# Side-chain swaps on a two-helix minibinder

The starting design was a 63-residue minibinder, two helices joined by a loop, with both helices laid against the anaerobic ribonucleoside-triphosphate reductase activating protein of Prosthecochloris. Every structure and binding effect described here was computed, not observed in an experiment.

Target sequence: MNRVVSATPGELVAHGEKAVSAVLPGGFLKQSFIDWPGHIAAVLYTTGCNMRCVYCHNPGLVRPELIRPYGAAECRRIADWLVGNRNLLDGVVVSGGEPTLQRRLPGFLQWLRSCGFRVKLDTNGTNPQLLEELLHEHLVDAVSMDLKAPLELEAHREVCGRGITSAMVDRISRSLELLQAWDGEVEIRSTLFRPFHDHRAIREMYRSVTGTWTIQSYSPRVTLESMEAAPCEKEDILDMLGAGDDKAVGIRFR

Starting binder: MEEEYERLLRKLEILKREYKEVYKRPDYDSPKNKKKFKDLVKKMKELIRELEKVIEQIERENN

The predicted pose of the binder on its target:
Amino acid sequence: MNRVVSATPGELVAHGEKAVSAVLPGGFLKQSFIDWPGHIAAVLYTTGCNMRCVYCHNPGLVRPELIRPYGAAECRRIADWLVGNRNLLDGVVVSGGEPTLQRRLPGFLQWLRSCGFRVKLDTNGTNPQLLEELLHEHLVDAVSMDLKAPLELEAHREVCGRGITSAMVDRISRSLELLQAWDGEVEIRSTLFRPFHDHRAIREMYRSVTGTWTIQSYSPRVTLESMEAAPCEKEDILDMLGAGDDKAVGIRFR
Amino acid sequence: MEEEYERLLRKLEILKREYKEVYKRPDYDSPKNKKKFKDLVKKMKELIRELEKVIEQIERENN
């Protein structure tokens, strides 16, 4: 007859439903090999965003009329699955609209770590105060920050919507500074589109990134609001920066 | 069932290490290594599905 000492998994699940619910998730992917390269990771997508990008990966997580956070039952199923399958994964990526809008994000990240997961956070950088707290408390192992435009108000408004303020751009600049000084795993990434990212914009963004700048591939599931917008091509980007080789200029295309 | 779980998990750990080693290479984005990634991912996905089933069975047997 098998004896099972099960208190730890059951306790993790009991706390997990509340932790998962607290970040208002709207999407869950059991495993990904691309959202955290070199890792097998689950991805949890929070709802809500403080940007309205012309290029948005997840409009159902962003537009108020489309947002449908998971209910308690689905959050419980997610928590159960994460606990029961934790040995199959290296970590969890927390993404979404903008996870740092969720005040309970630290508690959720702490729960993930108590399950044994490494944690990667995707962020648009508009909450440097919370980001600094997460780094200081060692609640994240990796951060990927989107740099969507030059660190200028009008450039950000063109890409991210009319609701962008100069205070938000200042916060994004502060987050970039924090992350580039952090000794953890950092990715500063951008998706570049004509005509929003012209020659000047690309040079200004490149100057803002002190380490490797990651240029992310266009996702076919994304809807562009402008019919004339198109992804910038790798060769054109390299030409604009005066480079023959991406590795020589500190750029990673993925 | 726990013996099967542990055996399959060890196989997954071996594949995870190989996956990470290929990603670390300077030529990780070459056509050869892209094919390696695809093959490893396929094997790992199949193994993860099998492990999920074993975990579900263990959980049912423990209730």

Along the binder's first helix, Tyr5, Leu9 and Leu12 met target Asn87 and Leu88, Lys16 formed a salt bridge with target Asp90, and Tyr19 and Tyr23 covered target Phe33, Pro37 and Gly38. From the loop, Tyr28 reached target Arg252. The second helix rested on target Phe33, Ile40 and Leu88, while its Glu52 made a salt bridge to target Lys30 and a hydrogen bond to target Trp81.

Each variant was made by swapping binder residues in the best design so far, called the parent.

## Glu6Arg, Leu12Tyr and Tyr19Phe

With Glu6Arg, Leu12Tyr and Tyr19Phe, predicted binding stayed about level. Tyr12 added a hydrogen bond to the backbone of target Leu88, while Phe19, lacking a hydroxyl, gave one up at the backbone of target Phe33. Gain and loss may have cancelled. Position 6 had no lasting contact either way, and the starting design remained the parent.

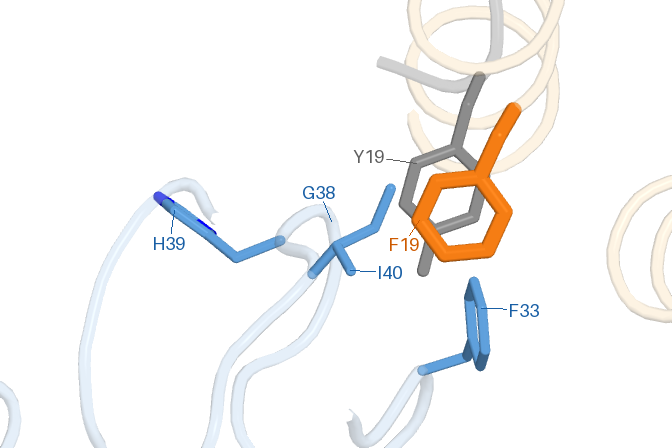
Tyr19Phe, with the old side chain in gray, the new one in orange, and target Phe33, Gly38, His39 and Ile40 in blue. These views use one predicted model apiece and draw its polar contacts as dashes; the discussion ignores those that don't recur across predictions.

## Lys16Tyr, Pro26Asp and Met44Thr

Swapping in Lys16Tyr, Pro26Asp and Met44Thr left the parent the far better predicted binder. The variant could not be placed reliably, so only the old contacts offered clues. Tyrosine cannot replace the lysine's charge at target Asp90, and threonine probably covered target Phe33 and Ile40 poorly. Pro26 had only grazed the target.

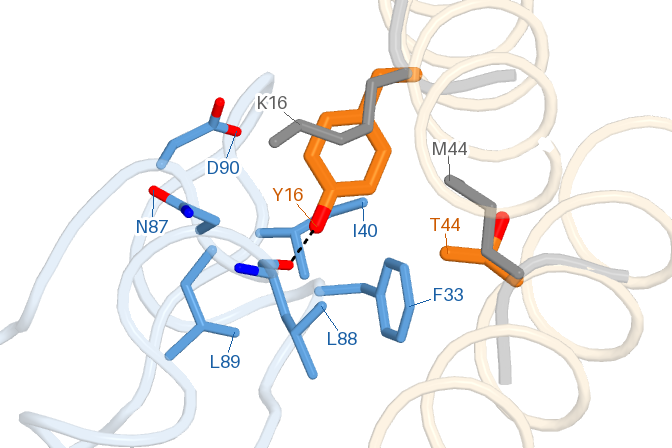
Lys16Tyr and Met44Thr, with target residues including Phe33, Ile40 and Asp90.

## Lys16Arg and Lys45Ser

Lys16Arg with Lys45Ser was predicted to enhance affinity. Arg16 kept the salt bridge to target Asp90 and added hydrogen bonds to the backbone of target Asn87 and Leu88, while Ser45 largely withdrew from target Phe33. Arginine's broad guanidinium group can serve several acceptors at once, a plausible source of the gain, though neither swap was tested alone. This variant became the parent.

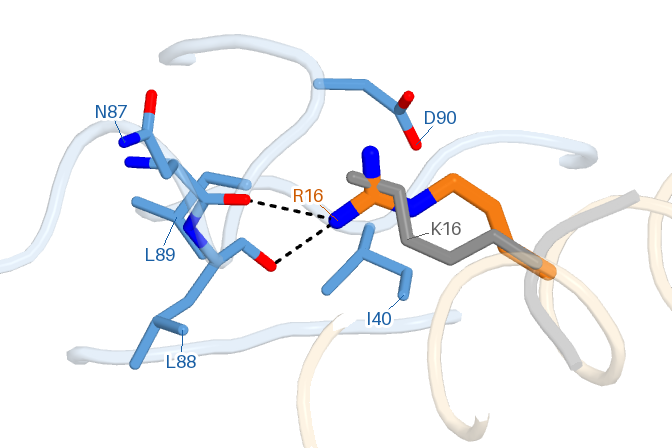
Lys16Arg beside target Ile40, Asn87, Leu88, Leu89 and Asp90.

## Tyr5Thr, Tyr28Asp and Ile55Trp

Tyr5Thr, Tyr28Asp and Ile55Trp made for a far looser predicted binder, with no dependable placement. In the parent, the two tyrosines had reached target Asn87 and Arg252, and Ile55 had fitted against target Asn85 and Leu88. Lost reach or crowding by the bulky tryptophan could have been responsible.

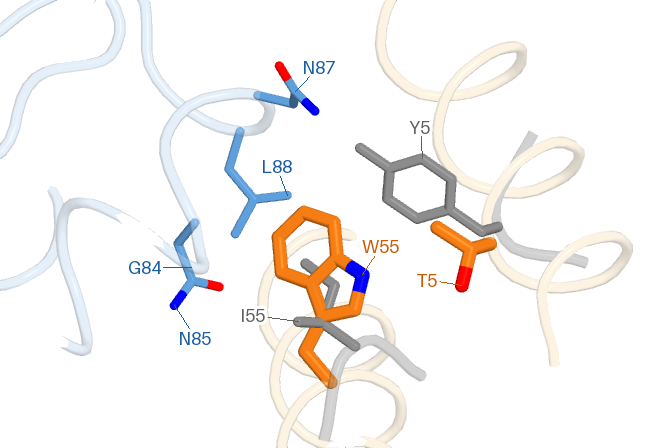
Ile55Trp and Tyr5Thr, with target Gly84, Asn85, Asn87 and Leu88.

## Leu9Ile, Lys20His and Glu52Tyr

Given Leu9Ile, Lys20His and Glu52Tyr, computed binding dropped sharply. Ile9 still touched target Asn87, but two salt bridges disappeared: binder Lys20 to target Asp90, and binder Glu52 to target Lys30. His20 and Tyr52 found hydrogen bonds to target Gly38 and Gln31 respectively, apparently poor substitutes for the charge pairs.

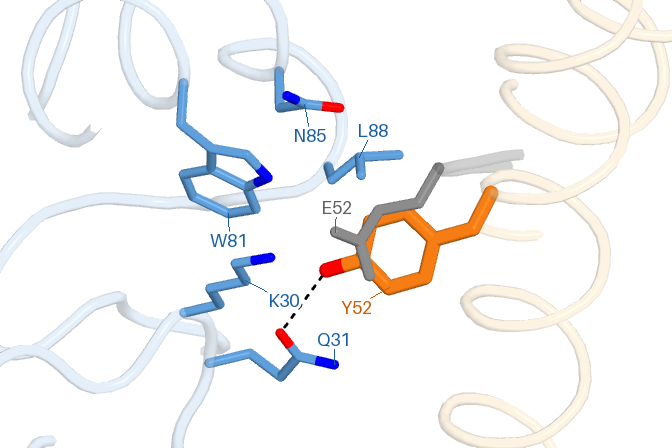
Glu52Tyr among target Lys30, Gln31, Trp81, Asn85 and Leu88.

## Arg25Glu and Glu52Gln

Once Arg25Glu and Glu52Gln went in, the variant fell far behind the parent in modelled binding. Position 25 had no stable contact before or after. Gln52 left target Lys30 and Trp81 for target Asn85 and Leu88. Glutamine is about the size of glutamate, which pointed to the missing charge, although an indirect effect of the loop's charge reversal remained possible.

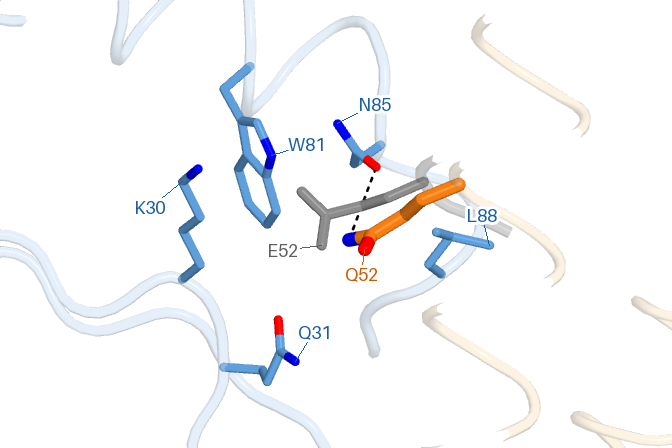
Glu52Gln, with target Lys30, Gln31, Trp81, Asn85 and Leu88.

## Tyr19Lys, Tyr23Gln and Glu52Asn

Tyr19Lys, Tyr23Gln and Glu52Asn were computed to be strongly affinity-reducing, and no trustworthy arrangement emerged. The swaps removed two rings that had covered target Phe33, Pro37 and Gly38, along with the charge facing target Lys30. Both helices probably lost their footing at once.

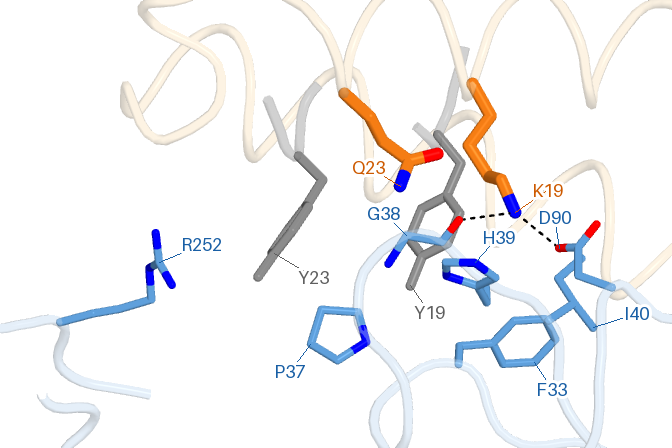
Tyr19Lys and Tyr23Gln, with target residues including Phe33, Pro37, Gly38 and Arg252.

## Lys11Ile, Tyr23Glu and Ile48Phe

Lys11Ile, Tyr23Glu and Ile48Phe gave a binder expected to hold much more loosely than the parent. Phe48 extended its reach to target Trp81, Leu88 and Leu89, but Glu23 no longer covered target Pro37 and Gly38, and binder Leu12 slipped off target Leu88. Position 11 stayed out of the interface. The lost ring at 23, or a poor fit of Phe48 among these particular neighbours, might explain the drop.

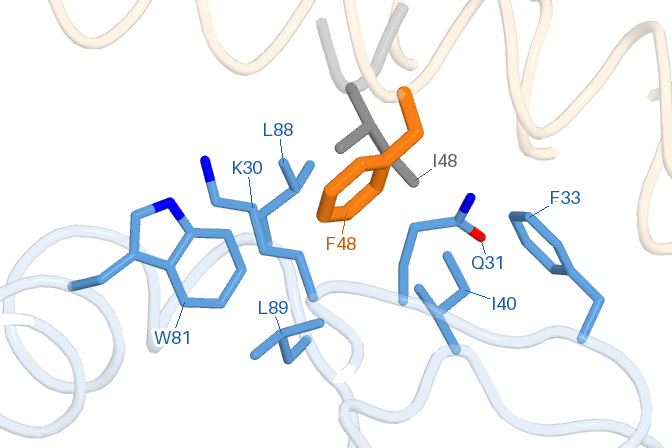
Ile48Phe, with target residues including Gln31, Ile40, Trp81, Leu88 and Leu89.

## Leu12Tyr and Glu59Arg

Predicted binding held roughly steady with Leu12Tyr and Glu59Arg. Tyr12 again bonded to the backbone of target Leu88, but binder Arg16 lost its own bond there and turned to target Leu89, so the new bond may have been more of a trade than a gain. Arg59 found no regular partner. Neither swap was kept.

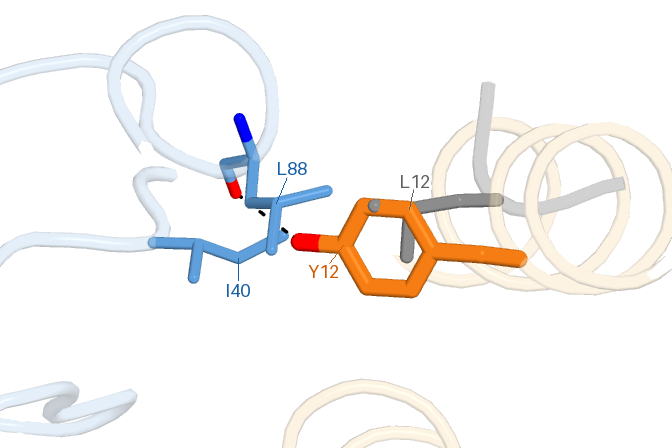
Leu12Tyr next to target Ile40 and Leu88.

## Arg16Leu and Glu59Met

Against a variant carrying Arg16Leu and Glu59Met, the parent was predicted to bind far better. Leu16 still leaned on target Ile40 but could make neither the salt bridge to target Asp90 nor the backbone hydrogen bonds. Since position 59 had hardly been involved, losing that polar network was the likelier cause.

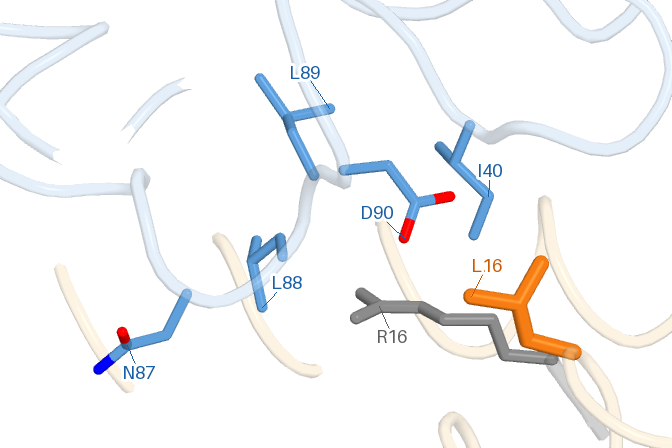
Arg16Leu, with target Ile40, Asn87, Leu88, Leu89 and Asp90.

## Asp27Glu and Glu52Gly

The prediction for Asp27Glu with Glu52Gly was a large loss of affinity. The first was a mild change at a loop position without lasting target contact. The second erased the links to target Lys30 and Trp81, again suggesting that Glu52 was an anchor. Glycine's flexibility may also have weakened the helix.

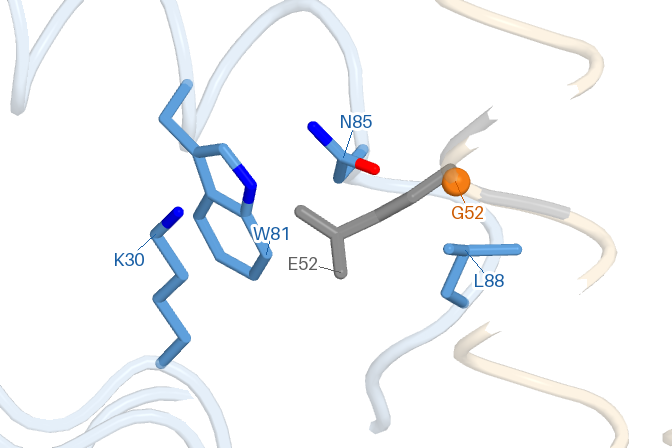
Glu52Gly facing target Lys30, Trp81, Asn85 and Leu88.

## Leu12Tyr, Met44Ala and Ile48Phe

Leu12Tyr, Met44Ala and Ile48Phe produced a tighter predicted binder. Phe48 left target Ile40 and settled among target Lys30, Gln31, Trp81, Leu88 and Leu89, a largely nonpolar setting suited to a ring. Ala44 kept contact with target Phe33, Tyr12 bonded to the backbone of target Leu88, and binder Ser45 gained a hydrogen bond to target Gln31.

Tyr12 and Phe48 had each appeared earlier in variants that brought no gain. Perhaps the small alanine, one helical turn away, made room for the ring, or perhaps keeping Tyr23 let its benefit show. All three swaps passed into the new parent.

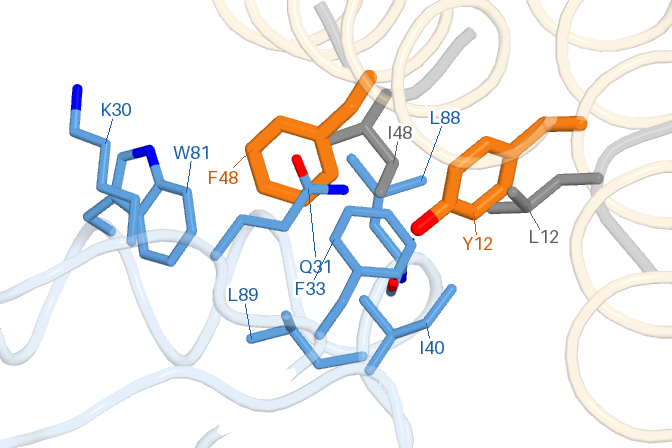
Ile48Phe and Leu12Tyr, with target residues including Lys30, Gln31, Trp81, Leu88 and Leu89.

## Ser45Thr and Glu52Leu

Modelled binding fell steeply with Ser45Thr and Glu52Leu. Leu52 still lay against target Trp81 but lost the hydrogen bond to it and the salt bridge to target Lys30. Thr45 also dropped the bond to target Gln31. Nonpolar contact seemed unable to stand in for these polar links.

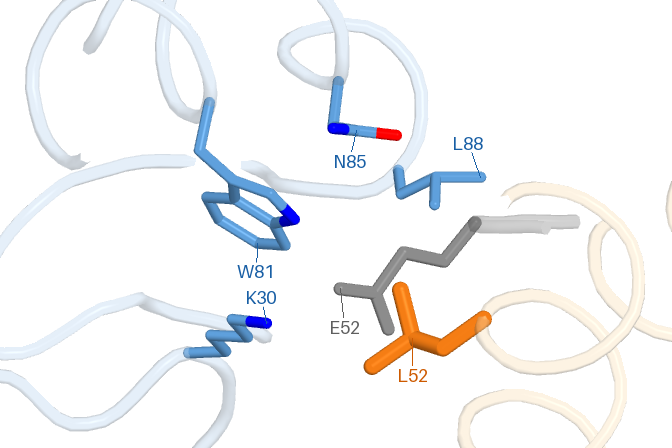
Glu52Leu beside target Lys30, Trp81, Asn85 and Leu88.

## Tyr19Phe and Tyr28Phe

With Tyr19Phe and Tyr28Phe introduced, the parent remained the better predicted binder. Phe19 preserved the ring's contacts but lost hydrogen bonds to the backbone of target Phe33 and Gly38, while Phe28 let go of target Arg252 altogether. Tyr19Phe had been tolerated in an earlier combination, so position 28 may have mattered more here.

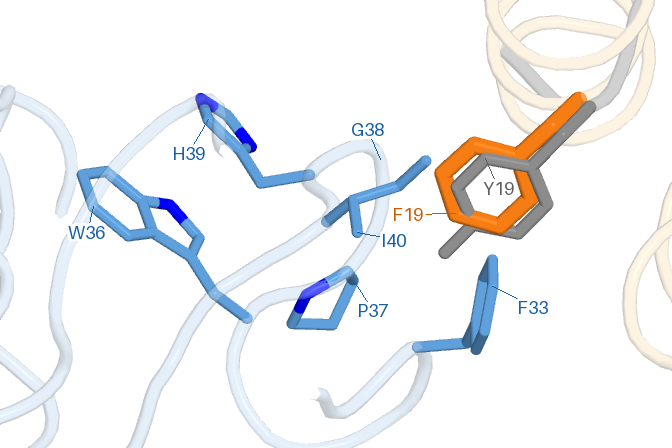
Tyr19Phe, with target Phe33 and the stretch from Trp36 to Ile40.

## Tyr5Ile and Tyr19Asn

Tyr5Ile with Tyr19Asn was computed to be about affinity-neutral, and the parent was retained. Tyr5 had by now only brushed target Asn87, so it had little to lose. Asn19, however, kept only a contact with target Phe33. Binder Tyr28 and Asp29 gained links to target Phe253 and Lys234, but the contacts did not clearly explain why losing the ring cost so little.

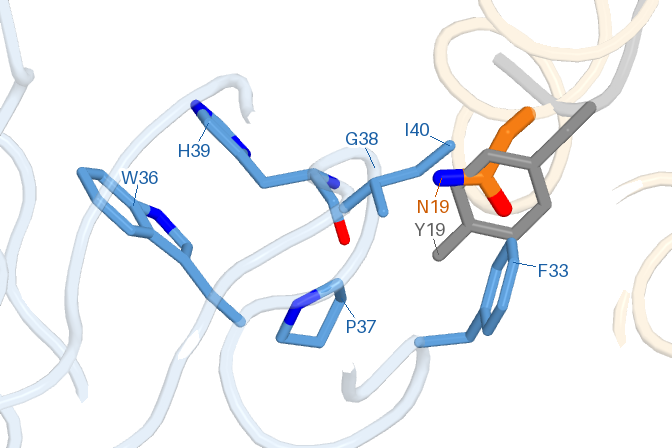
Tyr19Asn beside target Phe33, Trp36, Pro37, Gly38, His39 and Ile40.

## Leu9Met and Val22Thr

Leu9Met and Val22Thr were predicted to make the binder tighter than its parent. Where Leu9 had only skimmed target Leu88, the longer, flexible methionine lay against both target Asn87 and Leu88. Position 22 had no persistent contact in either form, making Met9 the more plausible contributor, though it was not tested alone. Both swaps were kept.

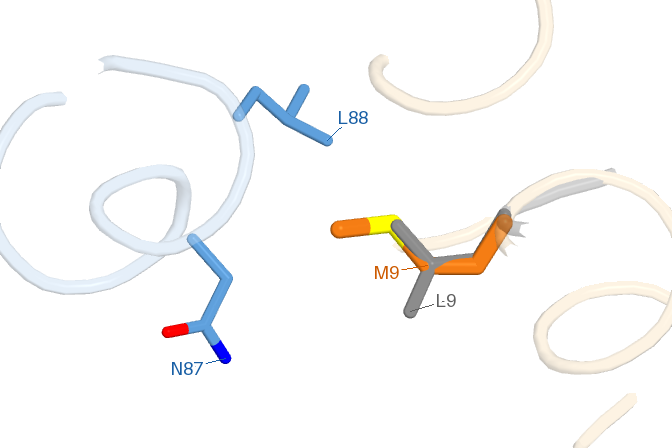
Leu9Met with target Asn87 and Leu88.

## The final design and what the target wants

That last variant was the best overall, with far better predicted binding than the start and a confidently modelled interface. It carried Leu9Met, Leu12Tyr, Lys16Arg, Val22Thr, Met44Ala, Lys45Ser and Ile48Phe.

Final binder: MEEEYERLMRKYEILRREYKETYKRPDYDSPKNKKKFKDLVKKASELFRELEKVIEQIERENN

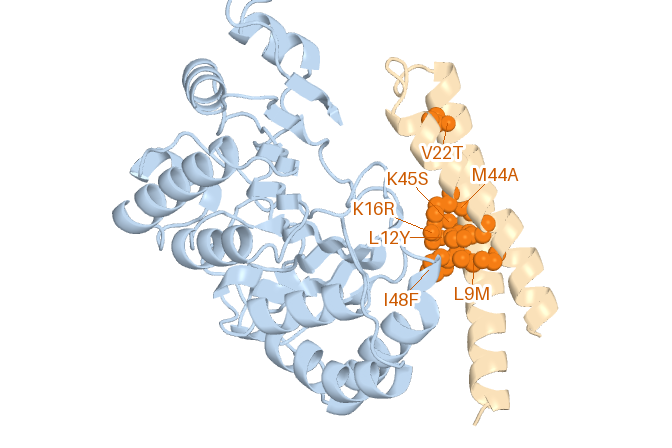
The final complex, with the target in pale blue, the binder in pale orange, and side chains that differ from the start as orange spheres.

The predictions favor a charged anchor on each helix. On the first, that means arginine at binder position 16, engaging target Asp90 and the nearby backbone with support from binder Lys20. On the second, it means glutamate at 52, facing target Lys30 and Trp81. Every variant that replaced Glu52 or removed the positive charge at 16 fared far worse, although each carried other swaps too.

Around those anchors, the favored design surrounds target Leu88 with the nonpolar and aromatic side chains of binder Met9, Tyr12, Phe48, Leu51 and Ile55. The ring at 48 is favored in company with Tyr12 and a small Ala44, with Ser45 bonding to target Gln31. Toward the binder's loop, the predictions support keeping Tyr23 over target Pro37 and Gly38 and, less certainly, Tyr28. Position 19, against target Phe33, appears more forgiving than its many contacts suggest.

Above all, the predictions argue against trading the salt bridges for neutral or greasy contacts, and against stripping the ring from position 23.